A minibinder for the enamine deaminase RidA

The binder covered a surface formed by two helices and their neighbouring loops on RidA, an enamine deaminase from Alphaproteobacteria. Valine, methionine, leucine and tyrosine side chains gave this surface its nonpolar character, and several lysines lay in and around it. All structures and outcomes here were computed rather than measured, so experiments might show different effects on binding.

Target sequence: MKKWFKLTAMIAMTVTPGLAATQSEPAKAGVTGLGAQVAGRPFTPAVRAGDTLYLSGQLGTAADGALPADFETQARNVMVNVGKAASLGGATMDDLVKCTVMLSDMKLWPKFNEIYATYFKADRLPARSAFGTNGLALGALVEVECIAYKPQ

Starting minibinder, 72 residues: GYDLSDFSDPREALRALMRLLAEVPSAAADEAFEYAMRQLRDDDEENFERAFDLAQRVLDGGDDDDVEEFLN

Predicted complex (target, then binder):
């Protein structure tokens, strides 16, 4: 079983054609953009500055880019999307040191906390701010932005 | 693909596949990714190989039905 995986090294290349992190521009010393740049989105998916990863804020979009109407689904999706953003720099949820939670309505805060806590080890919760907004992109109910510490 | 035996730490092996999964825009990839997140959260080392194999199946072209069957 595992021996044939060595023969499939090319599969990783076929899974990421044109979507691998590209070096389209010279990086600043110690600063590297990560993830695919999307036209019309004036932000980088993640930025590495030394050992620190700055992750773009995530919405609770599904894999097809749709935003589910249900808050619990958006809350689970946003946390998975944060994990995906962290992985662009080789980090996981354990490497997050600060998160900022933006809610469309602070009445959602207790339910969000229930879901949010399930994505972390109890002794590895990042520092956090949380607040309500007058609106989020796409009419989202929650957005989460995190910072990771991940030495190379 | 990767081979788990090529890594000294199964966490590193799983993280490498998770990075690849993160760029696949499919529900199957998101399900495999979240499964891996749970195994890392719980330090459930007995299931790291299972999470790795699931990730590999999805990267090889598996769909949502394949993920559900594999996990159940």
């Amino acid at each position: 079983m595992k021996k044939w995986f060595k023969l499939t090294a090319m599969i990783a290349m076929t899974v990421t054609p044109g979507l691998a992190a590209t070096q389209s521009e010279p990086a600043k010393a110690g600063v590297t953009g990560l993830g695919a740049q999307v036209a019309g989105r004036p932000f980088t998916p993640a930025v590495r500055a030394g050992d620190t990863l700055y992750l773009s804020g995530q919405l609770g979009t599904a894999a097809d880019g749709a935003l589910p109407a249900d808050f619990e689904t958006q809350a689970r999706n946003v946390m998975v999307n944060v994990g995906k953003a962290a992985s662009l720099g080789g980090a996981t949820m354990d490497d997050l040191v600060k998160c900022t939670v933006m809610l469309s309505d602070m009445k959602l805060w207790p339910k969000f906390n229930e879901i949010y806590a399930t994505y972390f080890k109890a002794d590895r919760l990042p520092a956090r701010s949380a607040f309500g907004t007058n609106g989020l992109a796409l009419g989202a109910l929650v957005e989460v932005e995190c910072i990771a510490y991940k030495p190379q | 693909g990767y081979d788990l035996s090529d890594f000294s730490d199964p966490r590193e092996a799983l993280r490498a596949l998770m990075r690849l999964l993160a760029e696949v825009p499919s529900a199957a990839a998101d399900e495999a990714f979240e499964y891996a997140m749970r195994q890392l959260r719980d330090d459930d080392e007995e299931n790291f190989e299972r999470a790795f194999d699931l990730a590999q199946r999805v990267l090889d072209g598996g769909d949502d039905d394949d993920v559900e069957e594999f996990l159940n």

At the start, the binder's first helix lay against target residues Lys84, Ser87, Leu88 and Thr92. Its second helix ran from the target's Lys84 across Val80, Met93 and Tyr119 to Lys121. Each round applied mutations chosen by a script to the parent sequence, meaning the best design up to that point.

Round 1. E23I and E34V were predicted to weaken binding greatly. Binder Glu23 had rested on target Leu88, while binder Glu34 had lain against target Val80 and Tyr119 and hydrogen-bonded to the tyrosine. The variant could not be placed reliably on the target. Both new side chains branch at the beta carbon, which may have strained their helices, but neither could be blamed alone. The starting design remained the parent sequence.

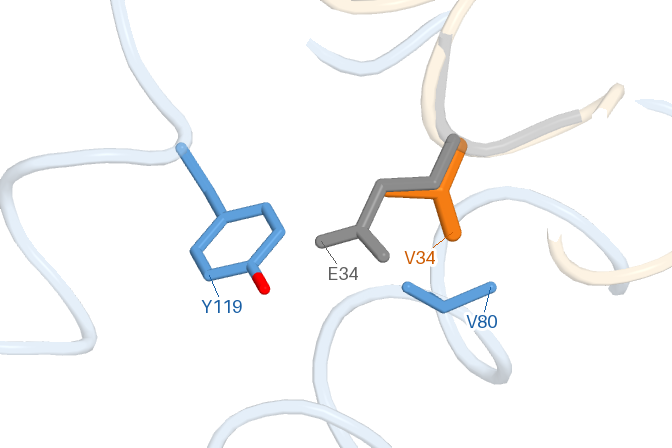
E34V beside target Val80 and Tyr119, with the variant laid onto the earlier pose, the old side chain gray, the new one orange and target residues blue. Dashes in these pictures mark polar contacts in a single prediction; a bond that most other predictions lack is treated as absent in the text.

Round 2. Introducing E23A and D60Y kept the predicted affinity about the same. Binder Ala23 gave up the contact with target Leu88, and position 60, in the binder's third helix, had no lasting contact before or after. The glutamate at 23 therefore seemed dispensable. Neither mutation was kept.

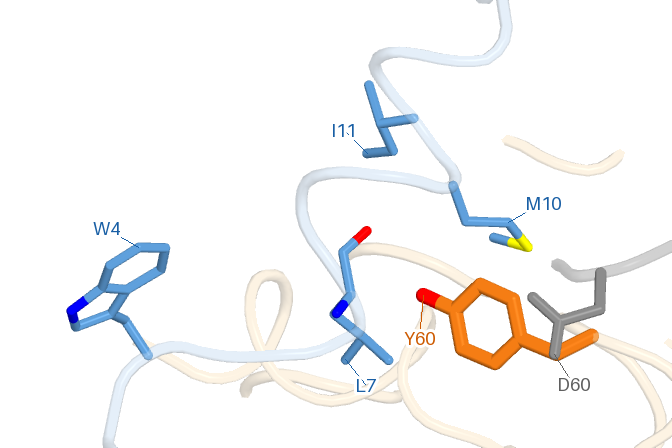
D60Y, shown with target Trp4, Leu7, Met10 and Ile11.

Round 3. F33M and R38F appeared to improve modelled binding. In the binder's second helix, Phe33 had covered target Gly83, Lys84 and Ser87, whereas Met33 lay on Val80 and Lys84. Binder Arg38 had lacked a steady partner, but Phe38 met target Tyr119. As the pose moved, binder Pro10, Arg19 and Met37 gained contacts with target Trp4, Leu88 and Gly83, respectively. A flexible methionine and a ring beside the tyrosine plausibly fitted the nonpolar patch better, though their shares could not be separated. Both entered the parent sequence.

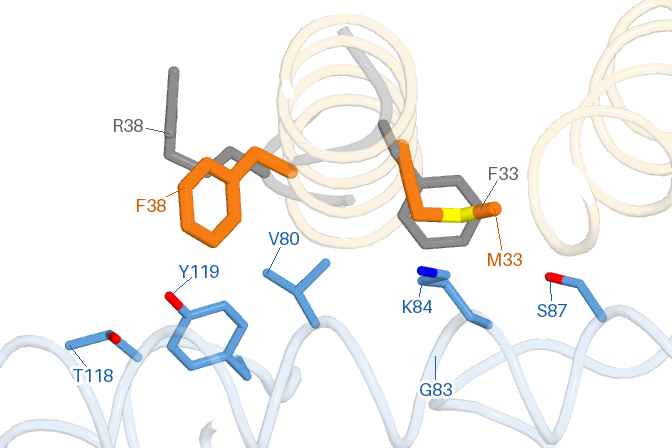
F33M and R38F, shown with target Val80, Gly83, Lys84, Ser87, Thr118 and Tyr119.

Round 4. F7Y and L40Q were predicted to leave binding essentially unchanged. Binder loop position 7 did not engage the target with either ring. In the second helix, Gln40 rested on target Thr92 as Leu40 had, suggesting that this partly polar spot accepted either chemistry. The parent sequence was retained.

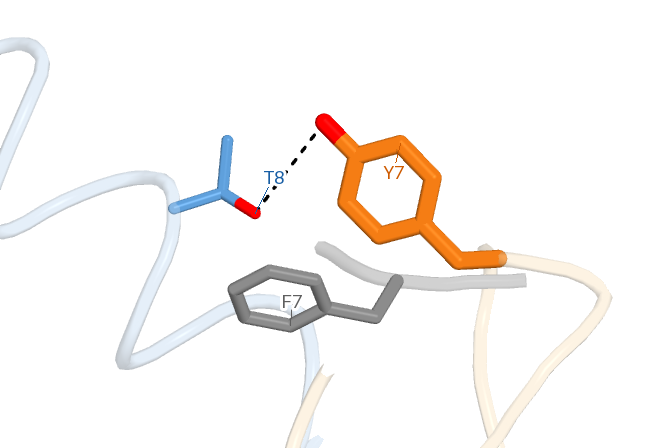
F7Y, shown with target Thr8.

Round 5. Introducing R19K and E34K maintained roughly the same computed affinity. Binder Lys19 stayed against target Ser87 and Leu88 but lost the arginine's hydrogen bond to the Leu88 backbone. Binder Lys34 kept target Val80 and let go of Tyr119, and binder Pro10 left target Trp4. The lost hydrogen bonds were apparently not essential, perhaps because lysine's long stem preserved enough packing. The mutations were set aside.

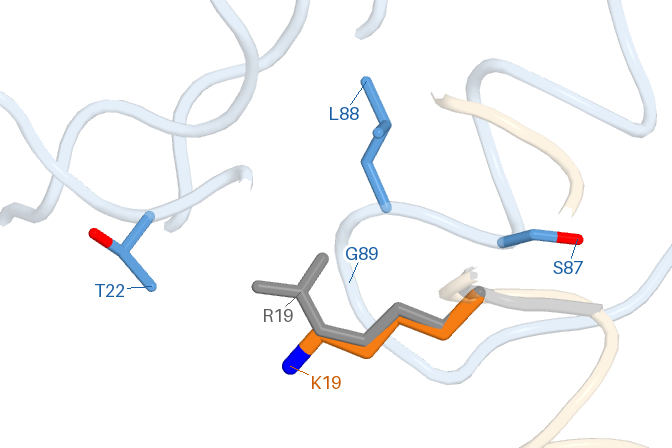
R19K, shown with target Thr22, Ser87, Leu88 and Gly89.

Round 6. L4I and D60E appeared to have little effect on modelled binding. The binder's loop residue Leu4 had leaned on target Trp4, whereas Ile4 only grazed target Phe5. Binder Glu60 brushed target Met10, where the aspartate had held no contact. These encounters with the target's N-terminal stretch seemed to count for little, and the parent sequence stood.

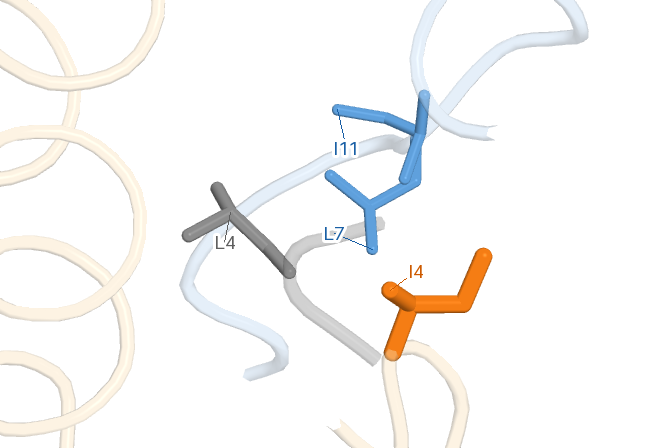
L4I, shown with target Leu7 and Ile11, with the old binder laid onto the new pose.

Round 7. M33Y and F38R were predicted to weaken binding. Binder Tyr33 left target Val80 to lie on Gly83, Lys84 and Ser87, hydrogen-bonding to the serine and to the backbone of the other two. Binder Arg38 lost target Tyr119, and the packing of binder Arg19 on target Leu88 and binder Met37 on target Gly83 also disappeared. The new hydrogen bonds apparently did not repay the nonpolar contact lost, and the pair was dropped.

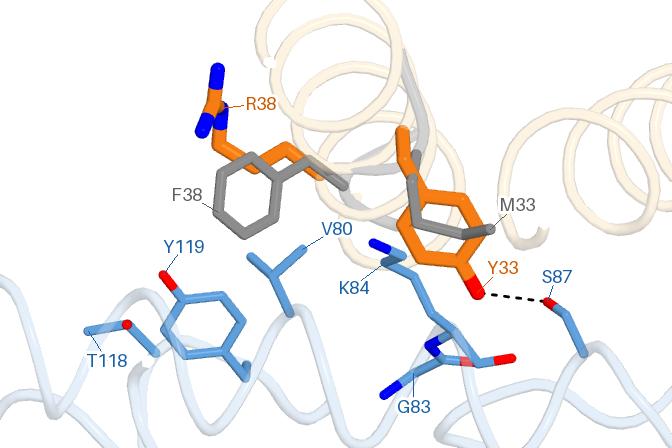
M33Y and F38R, shown with target Val80, Gly83, Lys84, Ser87, Thr118 and Tyr119.

Round 8. Introducing G1S and A22F lowered the predicted affinity sharply. The binder's first residue had no steady partner in either form. In its first helix, Ala22 had sat against target Lys84; Phe22 reached Leu88 as well, but the pose moved and binder Glu23 lost its hold on that leucine. The ring may have been too bulky for so close an approach, although it was not tested alone. Neither mutation was kept.

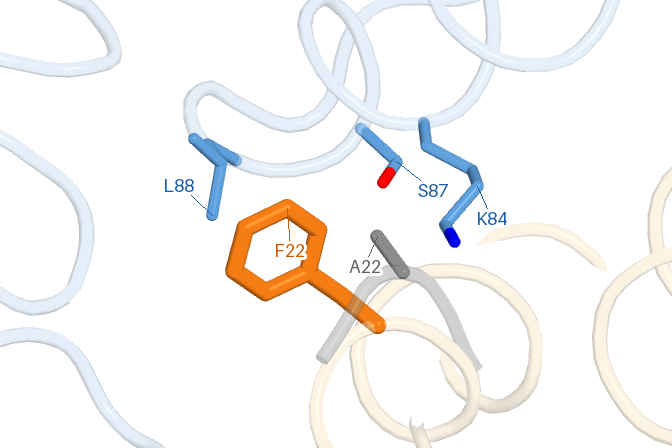
A22F, shown with target Lys84, Ser87 and Leu88.

Round 9. D30E and M37S appeared to impair modelled binding severely. Binder Asp30 had formed a salt bridge with target Lys84, and binder Met37 had nestled among target Val80, Gly83, Met93 and Tyr119. No dependable pose emerged for the variant. Serine was probably too small and polar to replace the methionine, though the longer acid at 30 could also have hurt. The parent sequence was retained.

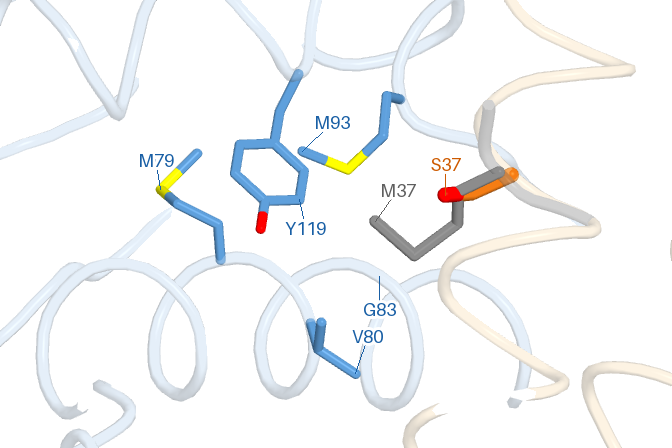
M37S, shown with target Met79, Val80, Gly83, Met93 and Tyr119, with the variant laid onto the earlier pose.

Round 10. R19Y and F38S were predicted to weaken binding greatly. Binder Tyr19 touched target Leu19 and Leu88, giving up Ser87 and the backbone hydrogen bond, while binder Ser38 no longer reached target Tyr119. In the shifted pose, binder Glu23 found target Gly35 and the Ala36 backbone, and binder Arg41 met Tyr119, without making up the loss. As in round 7, removing nonpolar bulk at 38 was a plausible cause, but the tyrosine may have contributed. Both mutations were discarded.

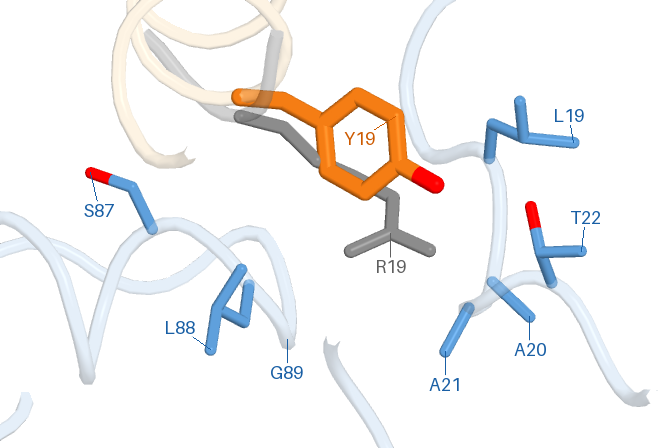
R19Y, shown with target Leu19, Ala20, Ala21, Thr22, Ser87, Leu88 and Gly89.

Round 11. Introducing L20M and F38M kept the computed affinity about level. Position 20 in the binder's first helix made no lasting target contact either way. Binder Met38 lay against target Tyr119 as the phenylalanine had, suggesting that a sizeable nonpolar side chain sufficed there without being aromatic. The parent sequence did not change.

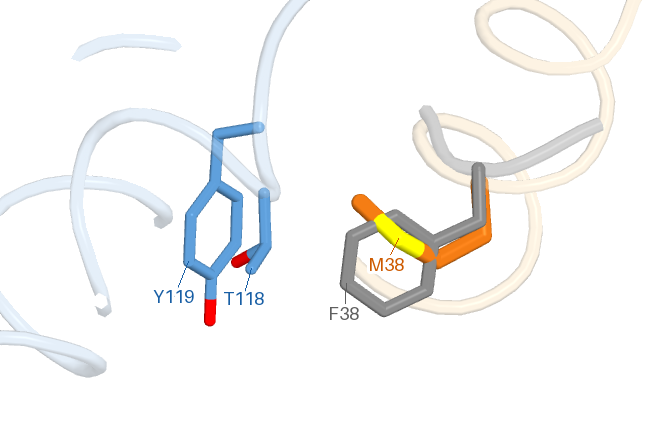
F38M, shown with target Thr118 and Tyr119.

Round 12. D30V and D60E appeared to impair predicted binding severely. Binder Asp30 had paired with target Lys84, while binder Asp60 had no steady partner; the variant's placement was too uncertain to assign contacts. Because D60E had been tolerated in round 6, the likelier cause was valine, which can offer lysine neither a charge nor a side-chain hydrogen bond. The pair was dropped.

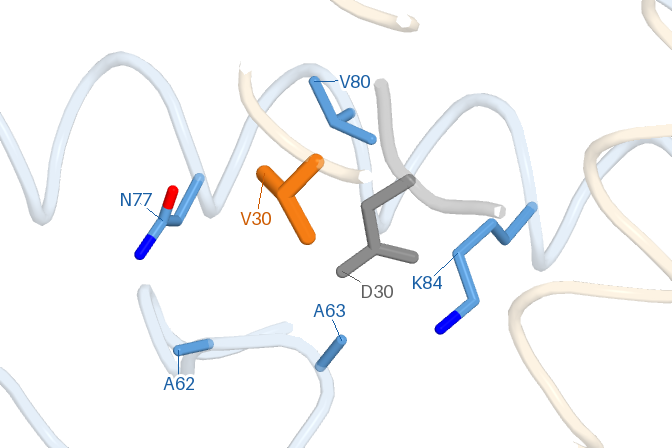
D30V, shown with target Ala62, Ala63, Asn77, Val80 and Lys84.

Round 13. S26D and R41N were predicted to weaken binding by a wide margin. Binder loop position 26 skimmed target Ala63 before and after. In the second helix, Arg41 had hydrogen-bonded to the backbone of target Thr118 and lain along Phe120 and Lys121, whereas Asn41 kept only Lys121. Asparagine was probably too short to hold this end of the site, although a cost from the added acid could not be excluded. Neither mutation was kept.

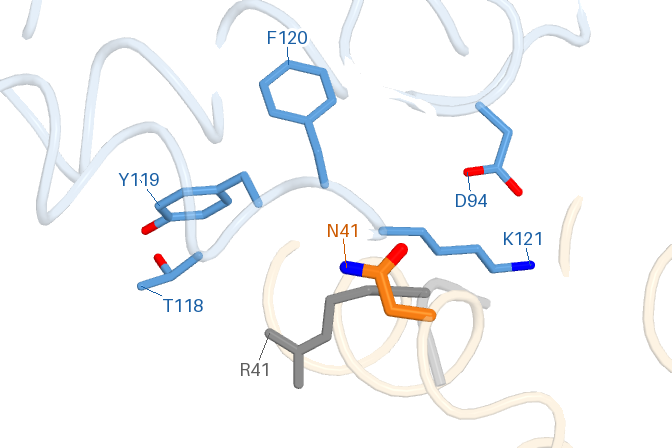
R41N, shown with target Asp94, Thr118, Tyr119, Phe120 and Lys121.

Round 14. Introducing R19K and D30N left the predicted affinity about where it was. Binder Lys19 retained only target Ser87, and binder Pro10 parted from target Trp4. Binder Asn30 replaced the salt bridge to target Lys84 with a hydrogen bond and also touched Val80. Taken with rounds 9 and 12, this suggested that a short polar partner for the lysine mattered more than a formal charge. The parent sequence stood.

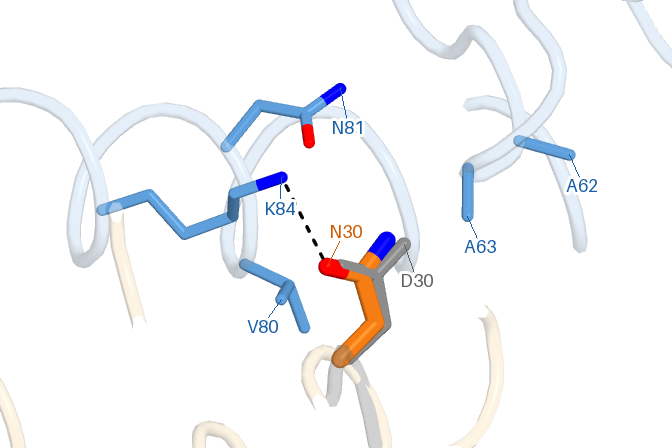
D30N, shown with target Ala62, Ala63, Val80, Asn81 and Lys84.

Round 15. A27S and L40A appeared to impair modelled binding. Position 27 in the binder's second helix remained in glancing contact with target Ala63. Binder Ala40 lost the leucine's contact with target Thr92 and only brushed Lys121, and the salt bridge from binder Asp43 to that lysine disappeared. Since glutamine had been tolerated at 40, the loss of length was a reasonable explanation. Both mutations were discarded.

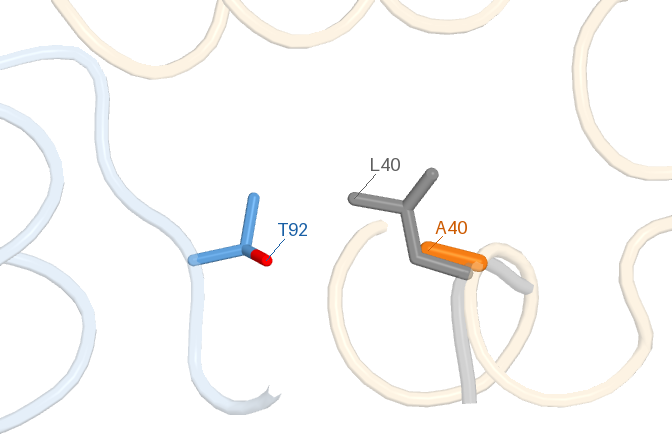
L40A, shown with target Thr92.

Round 16. S8P and R15E were predicted to strengthen binding. Binder loop position 8 did not engage the target in either form. In the first helix, Arg15 had rested on target Thr92 with its positive charge near target Lys150; Glu15 kept the threonine contact and removed that pairing of like charges. Binder Arg11 gained a salt bridge with target Asp94, while binder Pro10 left target Trp4. Better charge matching was the likely reason, though proline may also have stiffened the loop. Both entered the parent sequence.

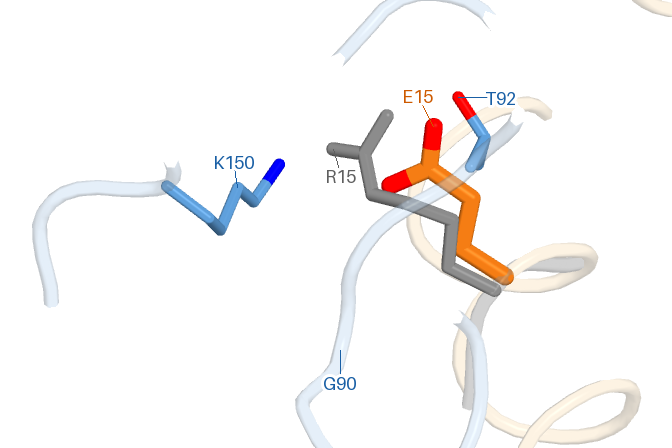
R15E, shown with target Gly90, Thr92 and Lys150.

Round 17. Introducing S5D and A27E kept the computed affinity about the same. Binder loop position 5 still had no steady partner, and binder Glu27 grazed target Ala63 just as the alanine had. Extra negative charge seemed to bring nothing where it met no lysine, and the mutations were not carried forward.

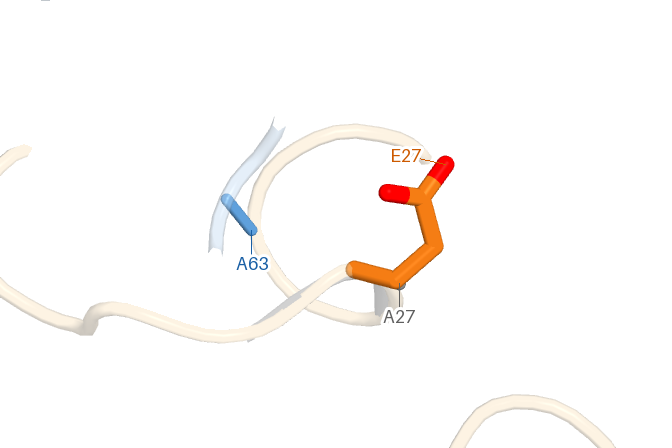
A27E, shown with target Ala63.

The best design overall came from round 16 and carried S8P, R15E, F33M and R38F. It was predicted to bind better than the starting design, and its interface was modelled with confidence.

Final sequence: GYDLSDFPDPREALEALMRLLAEVPSAAADEAMEYAMFQLRDDDEENFERAFDLAQRVLDGGDDDDVEEFLN

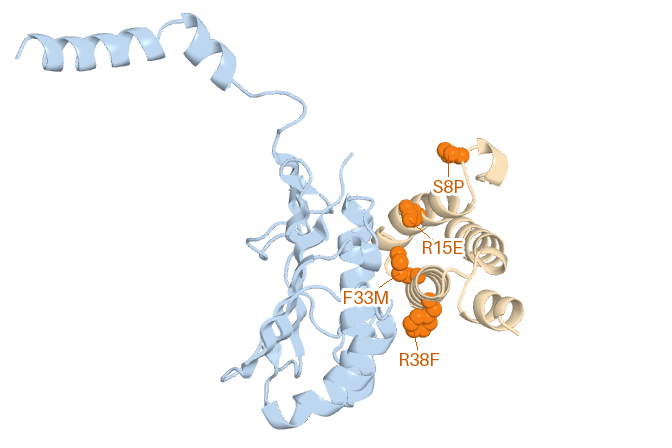
The whole final complex, with the target pale blue, the binder pale orange and the side chains that differ from the start as orange spheres.

The predictions favored a binder whose second helix covered target Val80, Gly83, Met93 and Tyr119 with nonpolar side chains: methionine at binder positions 33 and 37, and phenylalanine or methionine at 38. Around that core they favored a short polar residue at 30, aspartate or asparagine, facing target Lys84, and a side chain at 40 long enough to reach target Thr92. Binder Arg41 held the backbone of target Thr118, and binder Asp43 paired with target Lys121. On the first helix, the preferred arrangement had a small residue at 22, arginine or lysine at 19, glutamate at 15 near target Lys150, and Arg11 paired with target Asp94.

The changes to avoid, by the same predictions, were shortening binder positions 37, 38, 40 or 41, placing bulky rings at 19 or 22, combining tyrosine at 33 with arginine at 38, and putting beta-branched residues at 23, 30 or 34. Because mutations always came in pairs, each of these single-position preferences remained an inference.